# Mutating an antibody Fv against TatB

The target is preprotein translocase subunit TatB from a Nitrososphaerota archaeon: MSKEIEISNEEITELETNSSSIDMEGEVCPYPQIIAREELKKIEPGGIVIIKTDHVMATKAVPQSVIEEISKYGIWKSGAGQYKIVLWKKSK

The starting binder is an antibody Fv: VH: EVQLVQSGAEVKKPGASVKVSCKASGYNFTYSSMHWVRQAPGQGLEWIGYIFPLIGETTYRRKFQGRVTMTADTSTSTVYMELSSLRSEDTAVYYCARLRSRGGPGHYWGQGTLVTVSS VL: DVQVTQSPSSLSASVGDRVTITCRSSQSALDSDGYNLLSWYLHKPGKAPQLLIYEASNRASGVPDRFSGSGSGTDFTLTISSLQPEDFATYYCQQVDDSLFTFGQGTKVEIK

Computed backbone of the complex, before any changes:
């Protein structure tokens, strides 16, 4: 079963109200993956990490690199080649 | 407010090394690549390479591989660029810069550091 | 390595003139999403370079409307619709390919 969900504009606005996003625009692989892993270590179980990127490949590579640490993930797309990767840390 | 503040001018002899510093403030230094660009007198801008401070990983233009070393100190938010085996053609103003692949907001430049290589 | 060539190397123009500078790359600047990784900079002696245009055609914040960029793939143009005295500078295009940043050789614009 895929853990991926699609994030709407309304949803991303609400998620960012409760969590800050980490700006990785302009950074290439593997740096977004490394940052996602580091940020997931810092948060409580059940928490959320949001990664901003402008590289479409990161929307696949980042979730896969941390798949064992997350319960699900979502991708938001701006339509202008910007993406936000939402990662939900496993509760336990 | 983002600032990139570089060390002062240097005068060096051929064969020596120079180490230029760039202290960053006002943004997430550890998670952002830092680039170095130079301009020799009468010449255009020349990209040297970048460092990703979190892990110290570097990418250099092939012409500089073997002569350039970039390091980062995340505790002081400072990047260093060392250029060895200096020649007269290395005389240039050296800039540190936060650059992004797609451009846009978040581009910042240091004030530049003049390095003069002369006998 | 990507080769990025500007034309002309220099030009002289009067205030009010329309100025056009071209940039040609040996490799397409399009990324996997179809965005051109091509920027234009203005550089004056004693100052840091200033970003004018990014993604081929987007004006950076605070850049006057007289500056515009166009083109895609390997061929790009910077246009200054009505040259002003403060536009005396050297202009550079800059491409990113595989995380490597390449500047064109520059175009010096002189006001007469």
């Amino acid at each position: 079963m895929s853990k991926e969900i699609e994030i709407s504009n309304e949803e991303i606005t609400e998620l960012e109200t409760n969590s800050s996003s980490i700006d990785m625009e302009g950074e290439v692989c593997p740096y977004p993956q490394i940052i996602a892993r580091e940020e997931l270590k810092k948060i409580e179980p059940g928490g959320i990490v949001i990664i901003k990127t402008d590289h479409v490949m990161a929307t696949k590579a980042v979730p896969q690199s941390v798949i064992e640490e997350i319960s699900k993930y979502g991708i938001w797309k701006s339509g202008a080649g910007q993406y936000k990767i939402v990662l939900w840390k496993k509760s336990k | 407010e983002v600032q990139l503040v570089q060390s002062g001018a240097e005068v060096k002899k051929p064969g020596a090394s120079v180490k230029v510093s760039c202290k960053a403030s006002g943004y997430n230094f550890t998670y952002s690549s830092m680039h170095w660009v130079r301009q020799a007198p009468g010449q255009g801008l020349e990209w040297i390479g970048y460092i990703f401070p979190l892990i110290g990983e570097t990418t250099y233009r092939r012409k500089f591989q073997g002569r350039v070393t970039m390091t980062a100190d995340t505790s002081t938010s400072t990047v260093y660029m060392e250029l060895s085996s200096l020649r007269s053609e290395d005389t240039a103003v050296y800039y540190c810069a936060r650059l992004r692949s797609r451009g846009g907001p978040g581009h910042y430049w240091g004030q530049g550091t003049l390095v003069t290589v002369s006998s | 390595d990507v080769q990025v060539t500007q034309s002309p190397s220099s030009l002289s123009a009067s205030v009010g003139d329309r100025v056009t500078i071209t940039c040609r790359s040996s490799q397409s600047a399009l990324d996997s999403d179809g965005y051109n990784l091509l920027s234009w900079y203005l550089h004056k002696p004693g100052k840091a370079p200033q970003l004018l245009i990014y993604e081929a055609s987007n004006r950076a914040s605070g850049v006057p409307d007289r500056f515009s960029g166009s083109g895609s793939g390997t061929d790009f143009t910077l246009t200054i619709s009505s040259l002003q005295p403060e536009d005396f500078a050297t202009y550079y295009c800059q491409q990113v390919d595989d995380s490597l940043f390449t500047f064109g050789q520059g175009t010096k614009v002189e006001i007469k």

On the target, the site combines a helical face, bearing Y31, I34, I35, E39 and K42, with strand residue I22 and an acidic loop that includes E25, G26, E27 and V28. Target D54, H55, V56 and G81 form a further patch.

All structures and effects on binding here are computed rather than measured, and may be mistaken. Residues are numbered sequentially along each chain, not by an antibody scheme. Each mutant is made from, and compared with, the best design so far, called the template.

## 1. What does heavy-chain I55L do?

Predicted binding is about the same, and the template stays. In CDR-H2, isoleucine rests against target I34, while leucine touches both I34 and Y31. Either hydrophobic side chain seems to suit this spot on the helix.

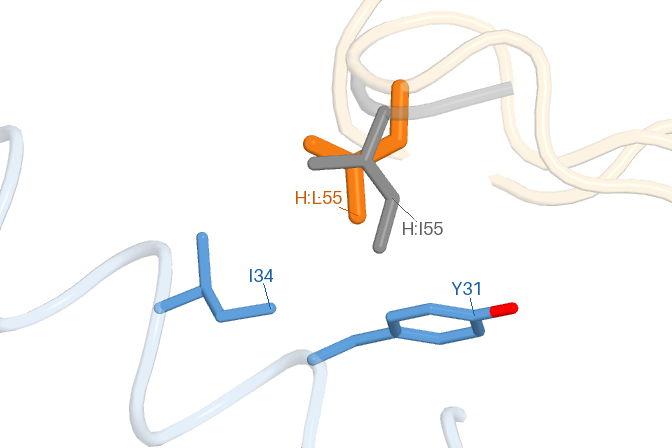
Heavy-chain I55L is shown with the old side chain gray, the new one orange, and target Y31 and I34 blue. These views use one predicted model apiece and draw its polar contacts as dashes; some don't hold up in repeat predictions, and the text doesn't count them.

## 2. How do heavy-chain Y31F and R102M fare together?

The mutant is a far poorer predicted binder and is dropped. In the template, the CDR-H1 tyrosine lies against target I22, I35 and E39 and hydrogen-bonds to E39 and K42. The CDR-H3 arginine touches target D54 and G81, bonding to the G81 backbone.

Phenylalanine lacks the hydroxyl and methionine the charged group, so either could be costly. The mutant cannot be placed reliably on the target, and the two effects cannot be separated.

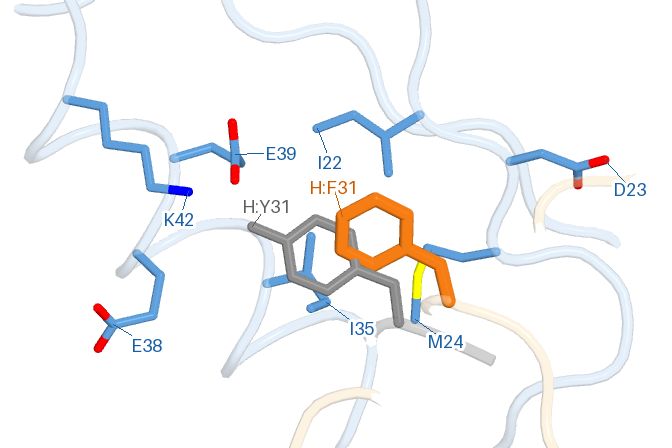
Heavy-chain Y31F is shown with target residues including I22, I35, E39 and K42.

## 3. What about heavy-chain Y31L with light-chain D33F?

This pair underperforms badly in silico and is not kept. Leucine gives up the tyrosine's ring and hydroxyl. In CDR-L1, phenylalanine replaces an aspartate that touches target V56 and hydrogen-bonds to target Y83. Both changes remove polar groups, but the modelled complex is too uncertain to show new contacts, and neither can be blamed alone.

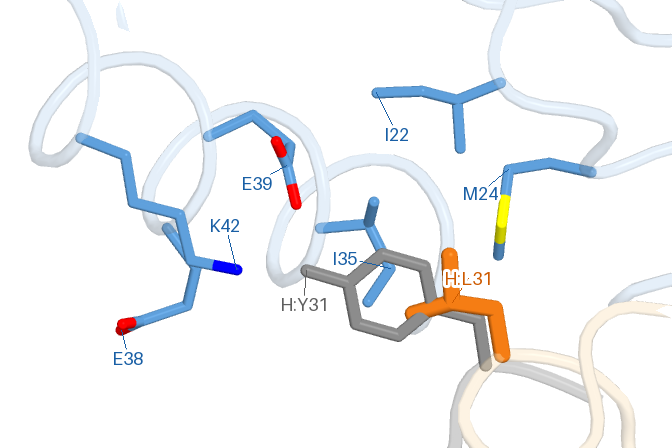
Heavy-chain Y31L appears with nearby target residues, among them I22, I35, E39 and K42.

## 4. What happens with heavy-chain Y31R alone?

Predicted binding is much weaker, so tyrosine remains. Arginine could in principle pair with target E39, but no dependable binding arrangement emerges. The likely lesson is that this position needs a ring to cover target I22 and I35, along with a hydroxyl that can engage both acidic E39 and basic K42.

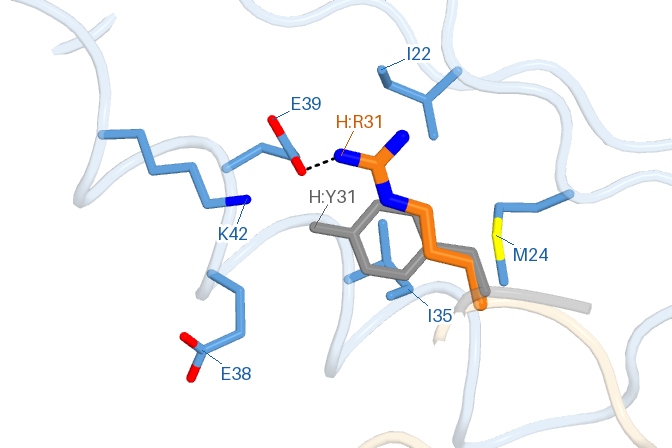
Heavy-chain Y31R is drawn with target I22, M24, I35, E38, E39 and K42.

## 5. How does heavy-chain R102H compare?

It is inferior by the score and is set aside. Histidine is shorter than arginine and mostly neutral, so it may neither reach the target G81 backbone nor complement acidic target D54. That is only an inference, since the mutant's position on the target is uncertain.

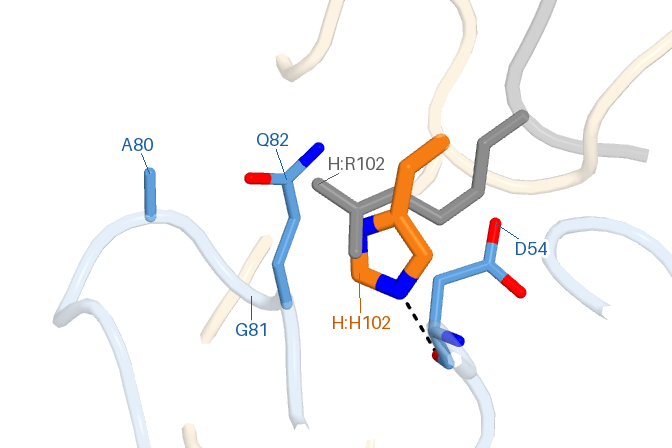
Heavy-chain R102H is shown with target D54, A80, G81 and Q82.

## 6. What follows from heavy-chain S101H?

The mutant outperforms the template in silico and takes its place. The CDR-H3 serine hydrogen-bonds to the backbone of target G26, whereas histidine leans against target V28. The larger side chain probably helps by covering a hydrophobic spot that serine cannot reach.

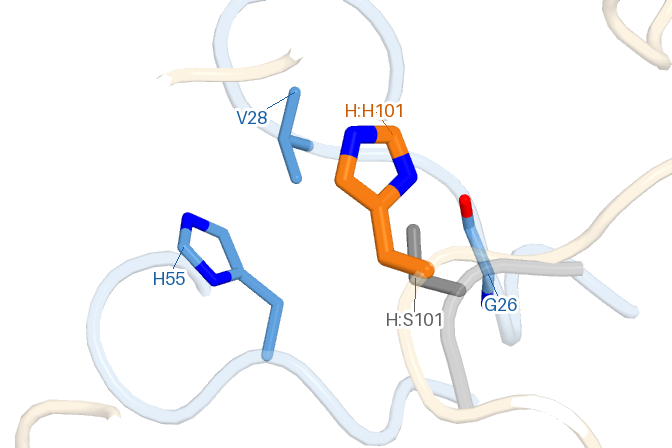
Heavy-chain S101H appears beside target G26, V28 and H55.

## 7. What is the effect of heavy-chain F52H?

Predicted binding is weaker, and phenylalanine is retained. Its ring, in CDR-H2, sits against target Y31 and I35. Histidine keeps the Y31 contact and hydrogen-bonds to target E27 but loses I35, while the heavy-chain T30 backbone gains a bond to target Y31. The added hydrogen bonds apparently do not repay the lost hydrophobic contact.

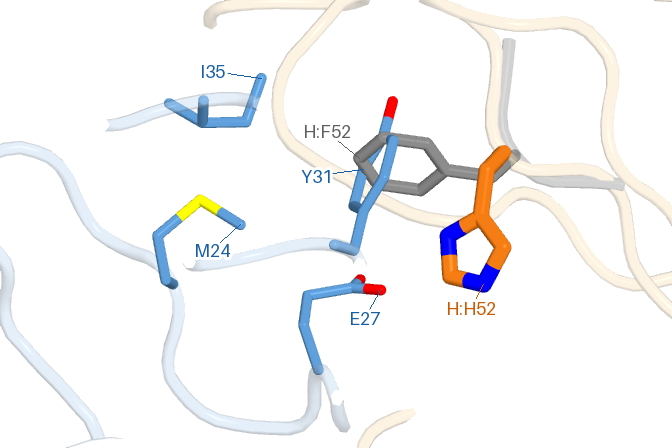
Heavy-chain F52H is drawn with target M24, E27, Y31 and I35.

## 8. How does heavy-chain Y31D perform?

It is a poorer predicted binder and is not carried forward. Aspartate still touches target I22 but loses I35 and the hydrogen bonds to E39 and K42. A short acid seems ill suited to a partly hydrophobic surface beside a glutamate.

Although heavy-chain L54 now meets target I35, CDR-H3 loosens. Heavy-chain R100 loses its salt bridge to target D23 and its packing against E25, and heavy-chain R102 loses the bond it makes in this template to the target D54 backbone.

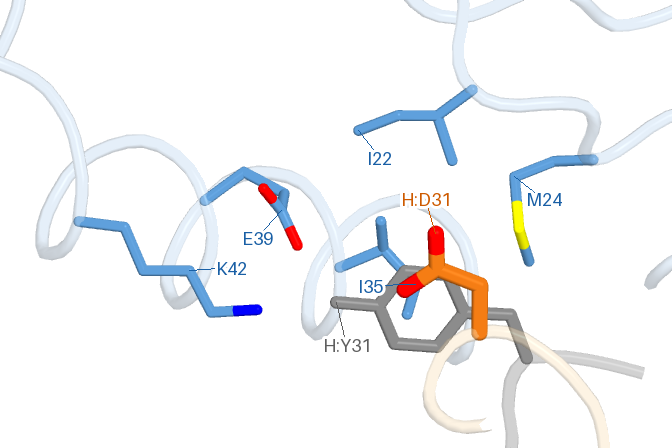
Heavy-chain Y31D is shown with target I22, M24, I35, E39 and K42.

## 9. What comes of heavy-chain E57D with light-chain A29V?

The pair is superior by the score, and both mutations join heavy-chain H101 in the template. In CDR-H2, aspartate touches and hydrogen-bonds to target Y31, just as glutamate does. Neither residue at the CDR-L1 position makes lasting contact with the target, though nearby light-chain D33 gains a bond to the target V56 backbone. That bond may contribute, but the contacts do not reveal which mutation is responsible.

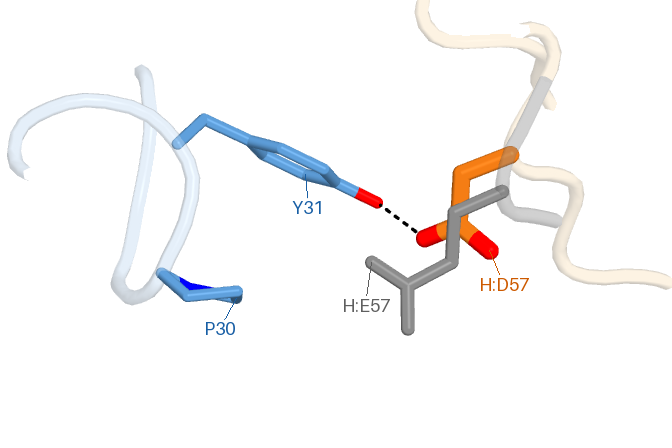
Heavy-chain E57D appears beside target P30 and Y31.

## 10. Where does light-chain L100I leave the design?

It is about level in silico, and the template is unchanged. Neither leucine nor isoleucine at this CDR-L3 position touches the target consistently. A backbone-to-backbone hydrogen bond between heavy-chain H101 and target G26 disappears without evident cost.

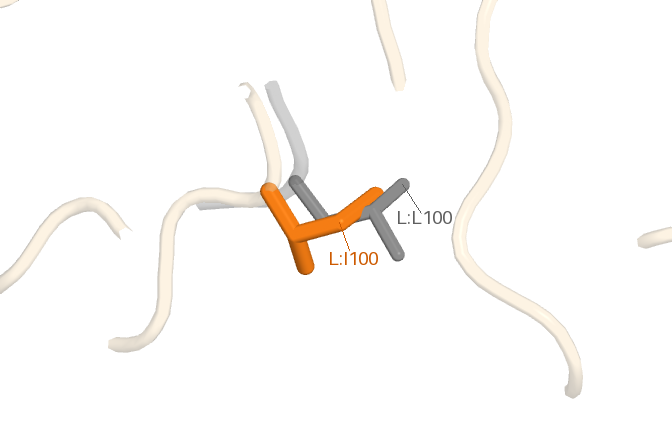
Light-chain L100I is shown with no target residue close enough to draw.

## 11. What does light-chain D33E do?

Predicted binding hardly changes, so aspartate stays. Both acids touch target V56, but glutamate hydrogen-bonds to target Y83 instead of the V56 backbone. Trading one polar partner for another appears to be an even exchange.

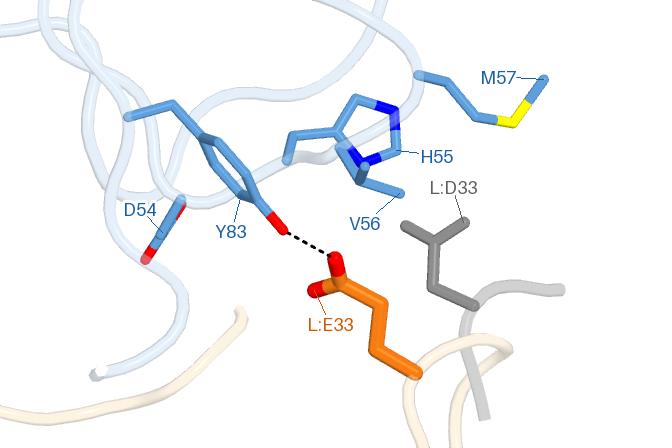
Light-chain D33E is drawn with target D54, H55, V56, M57 and Y83.

## 12. How does heavy-chain R100Y fare?

By the score it is comparable, and it is not adopted. Tyrosine keeps this CDR-H3 position against target E25 and G26, but gives up the salt bridge to D23 and the bond to the E25 backbone. Heavy-chain R98 gains a salt bridge to target E27, which may compensate. Heavy-chain H101 also loses its backbone bond to target G26, and light-chain D33 switches its hydrogen bond from target V56 to Y83.

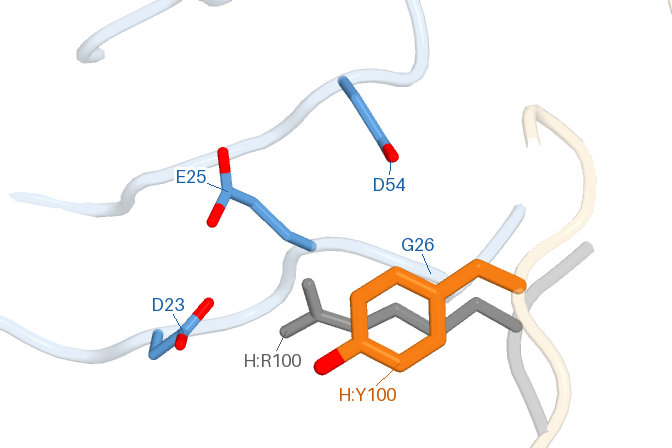
Heavy-chain R100Y is shown with target D23, E25, G26 and D54.

## 13. What about heavy-chain R102Y?

This mutant underperforms in silico and is discarded. Arginine lies against target D54 and bonds to its backbone. Tyrosine touches target G26, V28, D54 and H55 and hydrogen-bonds to H55, while heavy-chain F52 loses contact with target M24. Together with the histidine result, this suggests that arginine's charge or reach matters more here than broad contact from a ring.

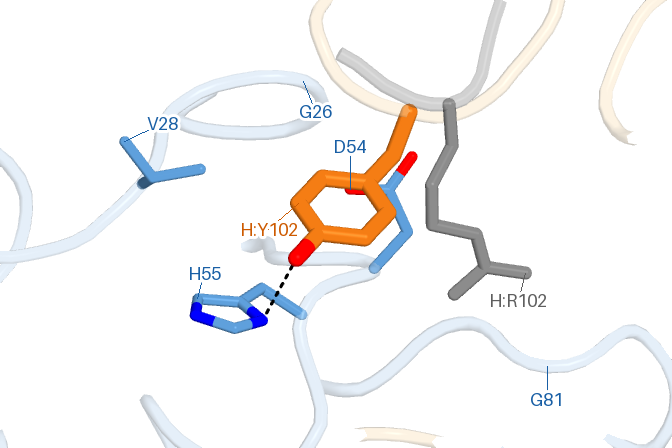
Heavy-chain R102Y appears with target G26, V28, D54, H55 and G81.

## 14. What happens with light-chain D33L?

The result is weaker predicted binding, and the template stands. Leucine still touches target V56, but its side chain cannot hydrogen-bond to that residue's backbone. Since glutamate keeps a hydrogen bond and is tolerated, the position seems to need a polar group as well as contact.

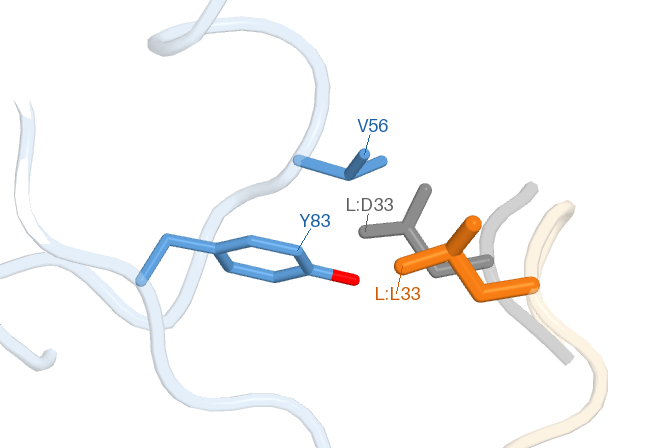
Light-chain D33L is shown with target V56 and Y83, the old binder laid onto the new pose.

## 15. How does heavy-chain P105R compare?

It is a better predicted binder and becomes the template. The CDR-H3 proline has no lasting target contact, whereas arginine forms a salt bridge with target E25. Heavy-chain R100 stops packing against E25 and moves its salt bridge from target D23 to E27. Added positive charge plausibly suits this acidic loop, although removing proline may also let CDR-H3 adjust.

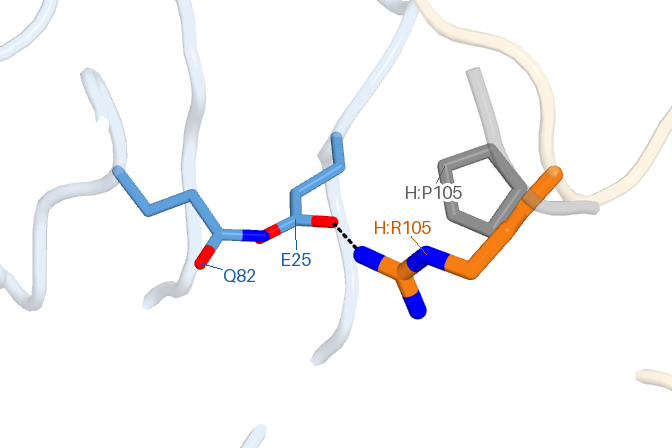
Heavy-chain P105R is drawn with target E25 and Q82.

## 16. What do heavy-chain F52R and H101M do together?

They are far inferior by the score, and neither is kept. Arginine holds on to target Y31 but loses phenylalanine's contacts with E27 and I35. Methionine still covers target V28, without histidine's hydrogen bonds to the G26 backbone.

Heavy-chain Y31 also loses its bond to target K42, and target Y31 loses heavy-chain Y50's contact and D57's hydrogen bond. New salt bridges from heavy-chain R98 and R100 to target D23, and a bond from the heavy-chain T30 backbone to target Y31, evidently fall short. Either mutation could drive the decline.

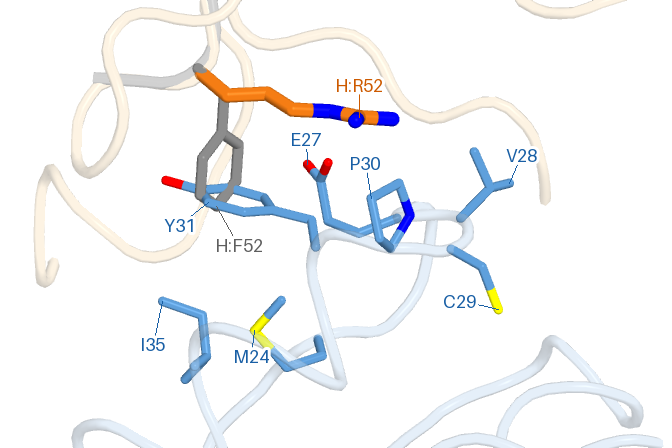
Heavy-chain F52R appears with target residues including E27, Y31 and I35.

## 17. How does heavy-chain F52Y perform with light-chain S99H?

The combination is a poorer predicted binder and is left behind. Tyrosine keeps the contacts with target Y31 and I35 but not E27. In CDR-L3, serine only grazes target V28, while histidine meets target Y31 and bonds to the C29 backbone. Heavy-chain L54 also reaches target I35.

Against these gains, heavy-chain Y31, S33 and H101 lose hydrogen bonds to target K42, E27 and the G26 backbone, respectively. Those losses may explain the outcome, but cannot be assigned to one mutation.

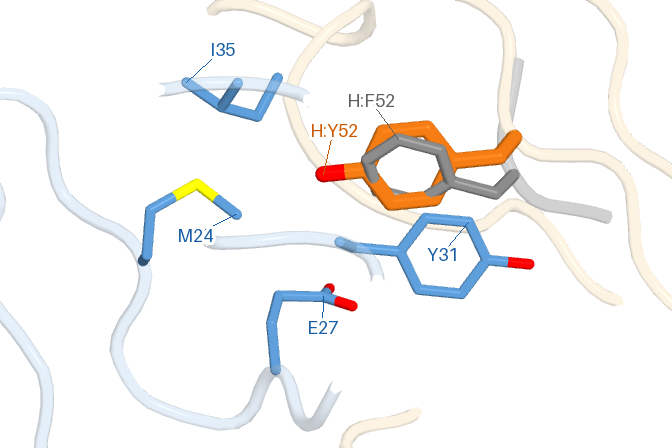
Heavy-chain F52Y is shown with target M24, E27, Y31 and I35.

## 18. What follows from heavy-chain F29L and R105S?

Predicted binding is far weaker, so the template holds. Position 29, in CDR-H1, has no steady target contact before or after, while serine at 105 gives up the salt bridge to target E25. Heavy-chain R100 returns from target E27 to D23 and again lies against E25. Heavy-chain Y31 loses its bond to target K42, and heavy-chain L54 gains contact with target I35.

The lost E25 bridge probably matters, given the P105R result, but F29L may also disturb the shape of CDR-H1.

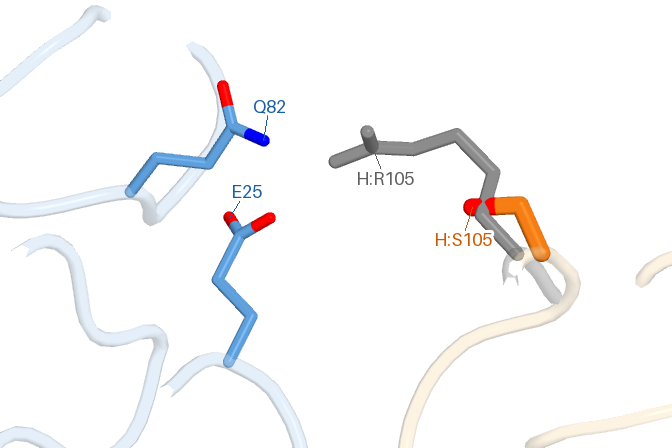
Heavy-chain R105S is drawn with target E25 and Q82.

## Which design is best overall?

Mutant 15, carrying heavy-chain E57D, S101H and P105R and light-chain A29V, is a far better predicted binder than the starting Fv, and its interface is modelled with confidence.

Its sequence is: VH: EVQLVQSGAEVKKPGASVKVSCKASGYNFTYSSMHWVRQAPGQGLEWIGYIFPLIGDTTYRRKFQGRVTMTADTSTSTVYMELSSLRSEDTAVYYCARLRHRGGRGHYWGQGTLVTVSS VL: DVQVTQSPSSLSASVGDRVTITCRSSQSVLDSDGYNLLSWYLHKPGKAPQLLIYEASNRASGVPDRFSGSGSGTDFTLTISSLQPEDFATYYCQQVDDSLFTFGQGTKVEIK

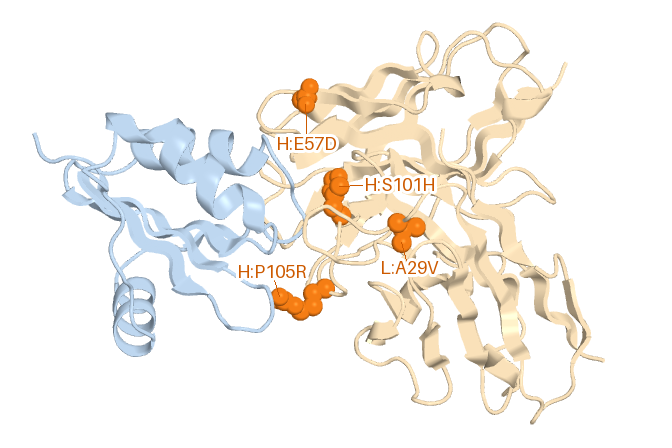
The whole final complex is shown with the target pale blue, the binder pale orange and the side chains that differ from the start as orange spheres.

## What does this target want from a binder?

On the helical face, the predictions favor aromatic side chains: heavy-chain Y31 to cover target I22 and I35 while bonding to E39 and K42, and heavy-chain F52 against target Y31 and I35. Heavy-chain Y50 and D57 also hold target Y31, and either isoleucine or leucine at heavy-chain 55 serves for target I34.

At the acidic loop, they favor positive charge and hydrogen bonds. Heavy-chain R105 pairs with target E25, heavy-chain S33 and R100 engage target E27, and heavy-chain H101 bonds to target G26 while covering V28. Heavy-chain 100 tolerates tyrosine, at least before R105 is added. The remaining patch prefers arginine at heavy-chain 102 beside target D54, and a hydrogen-bonding acid at light-chain 33 beside target V56.

The predictions argue against charged residues at heavy-chain 31, histidine at heavy-chain 52, histidine or tyrosine at heavy-chain 102, and leucine at light-chain 33. Several poorer predicted binders gain contacts, so each new contact is best weighed against those it displaces.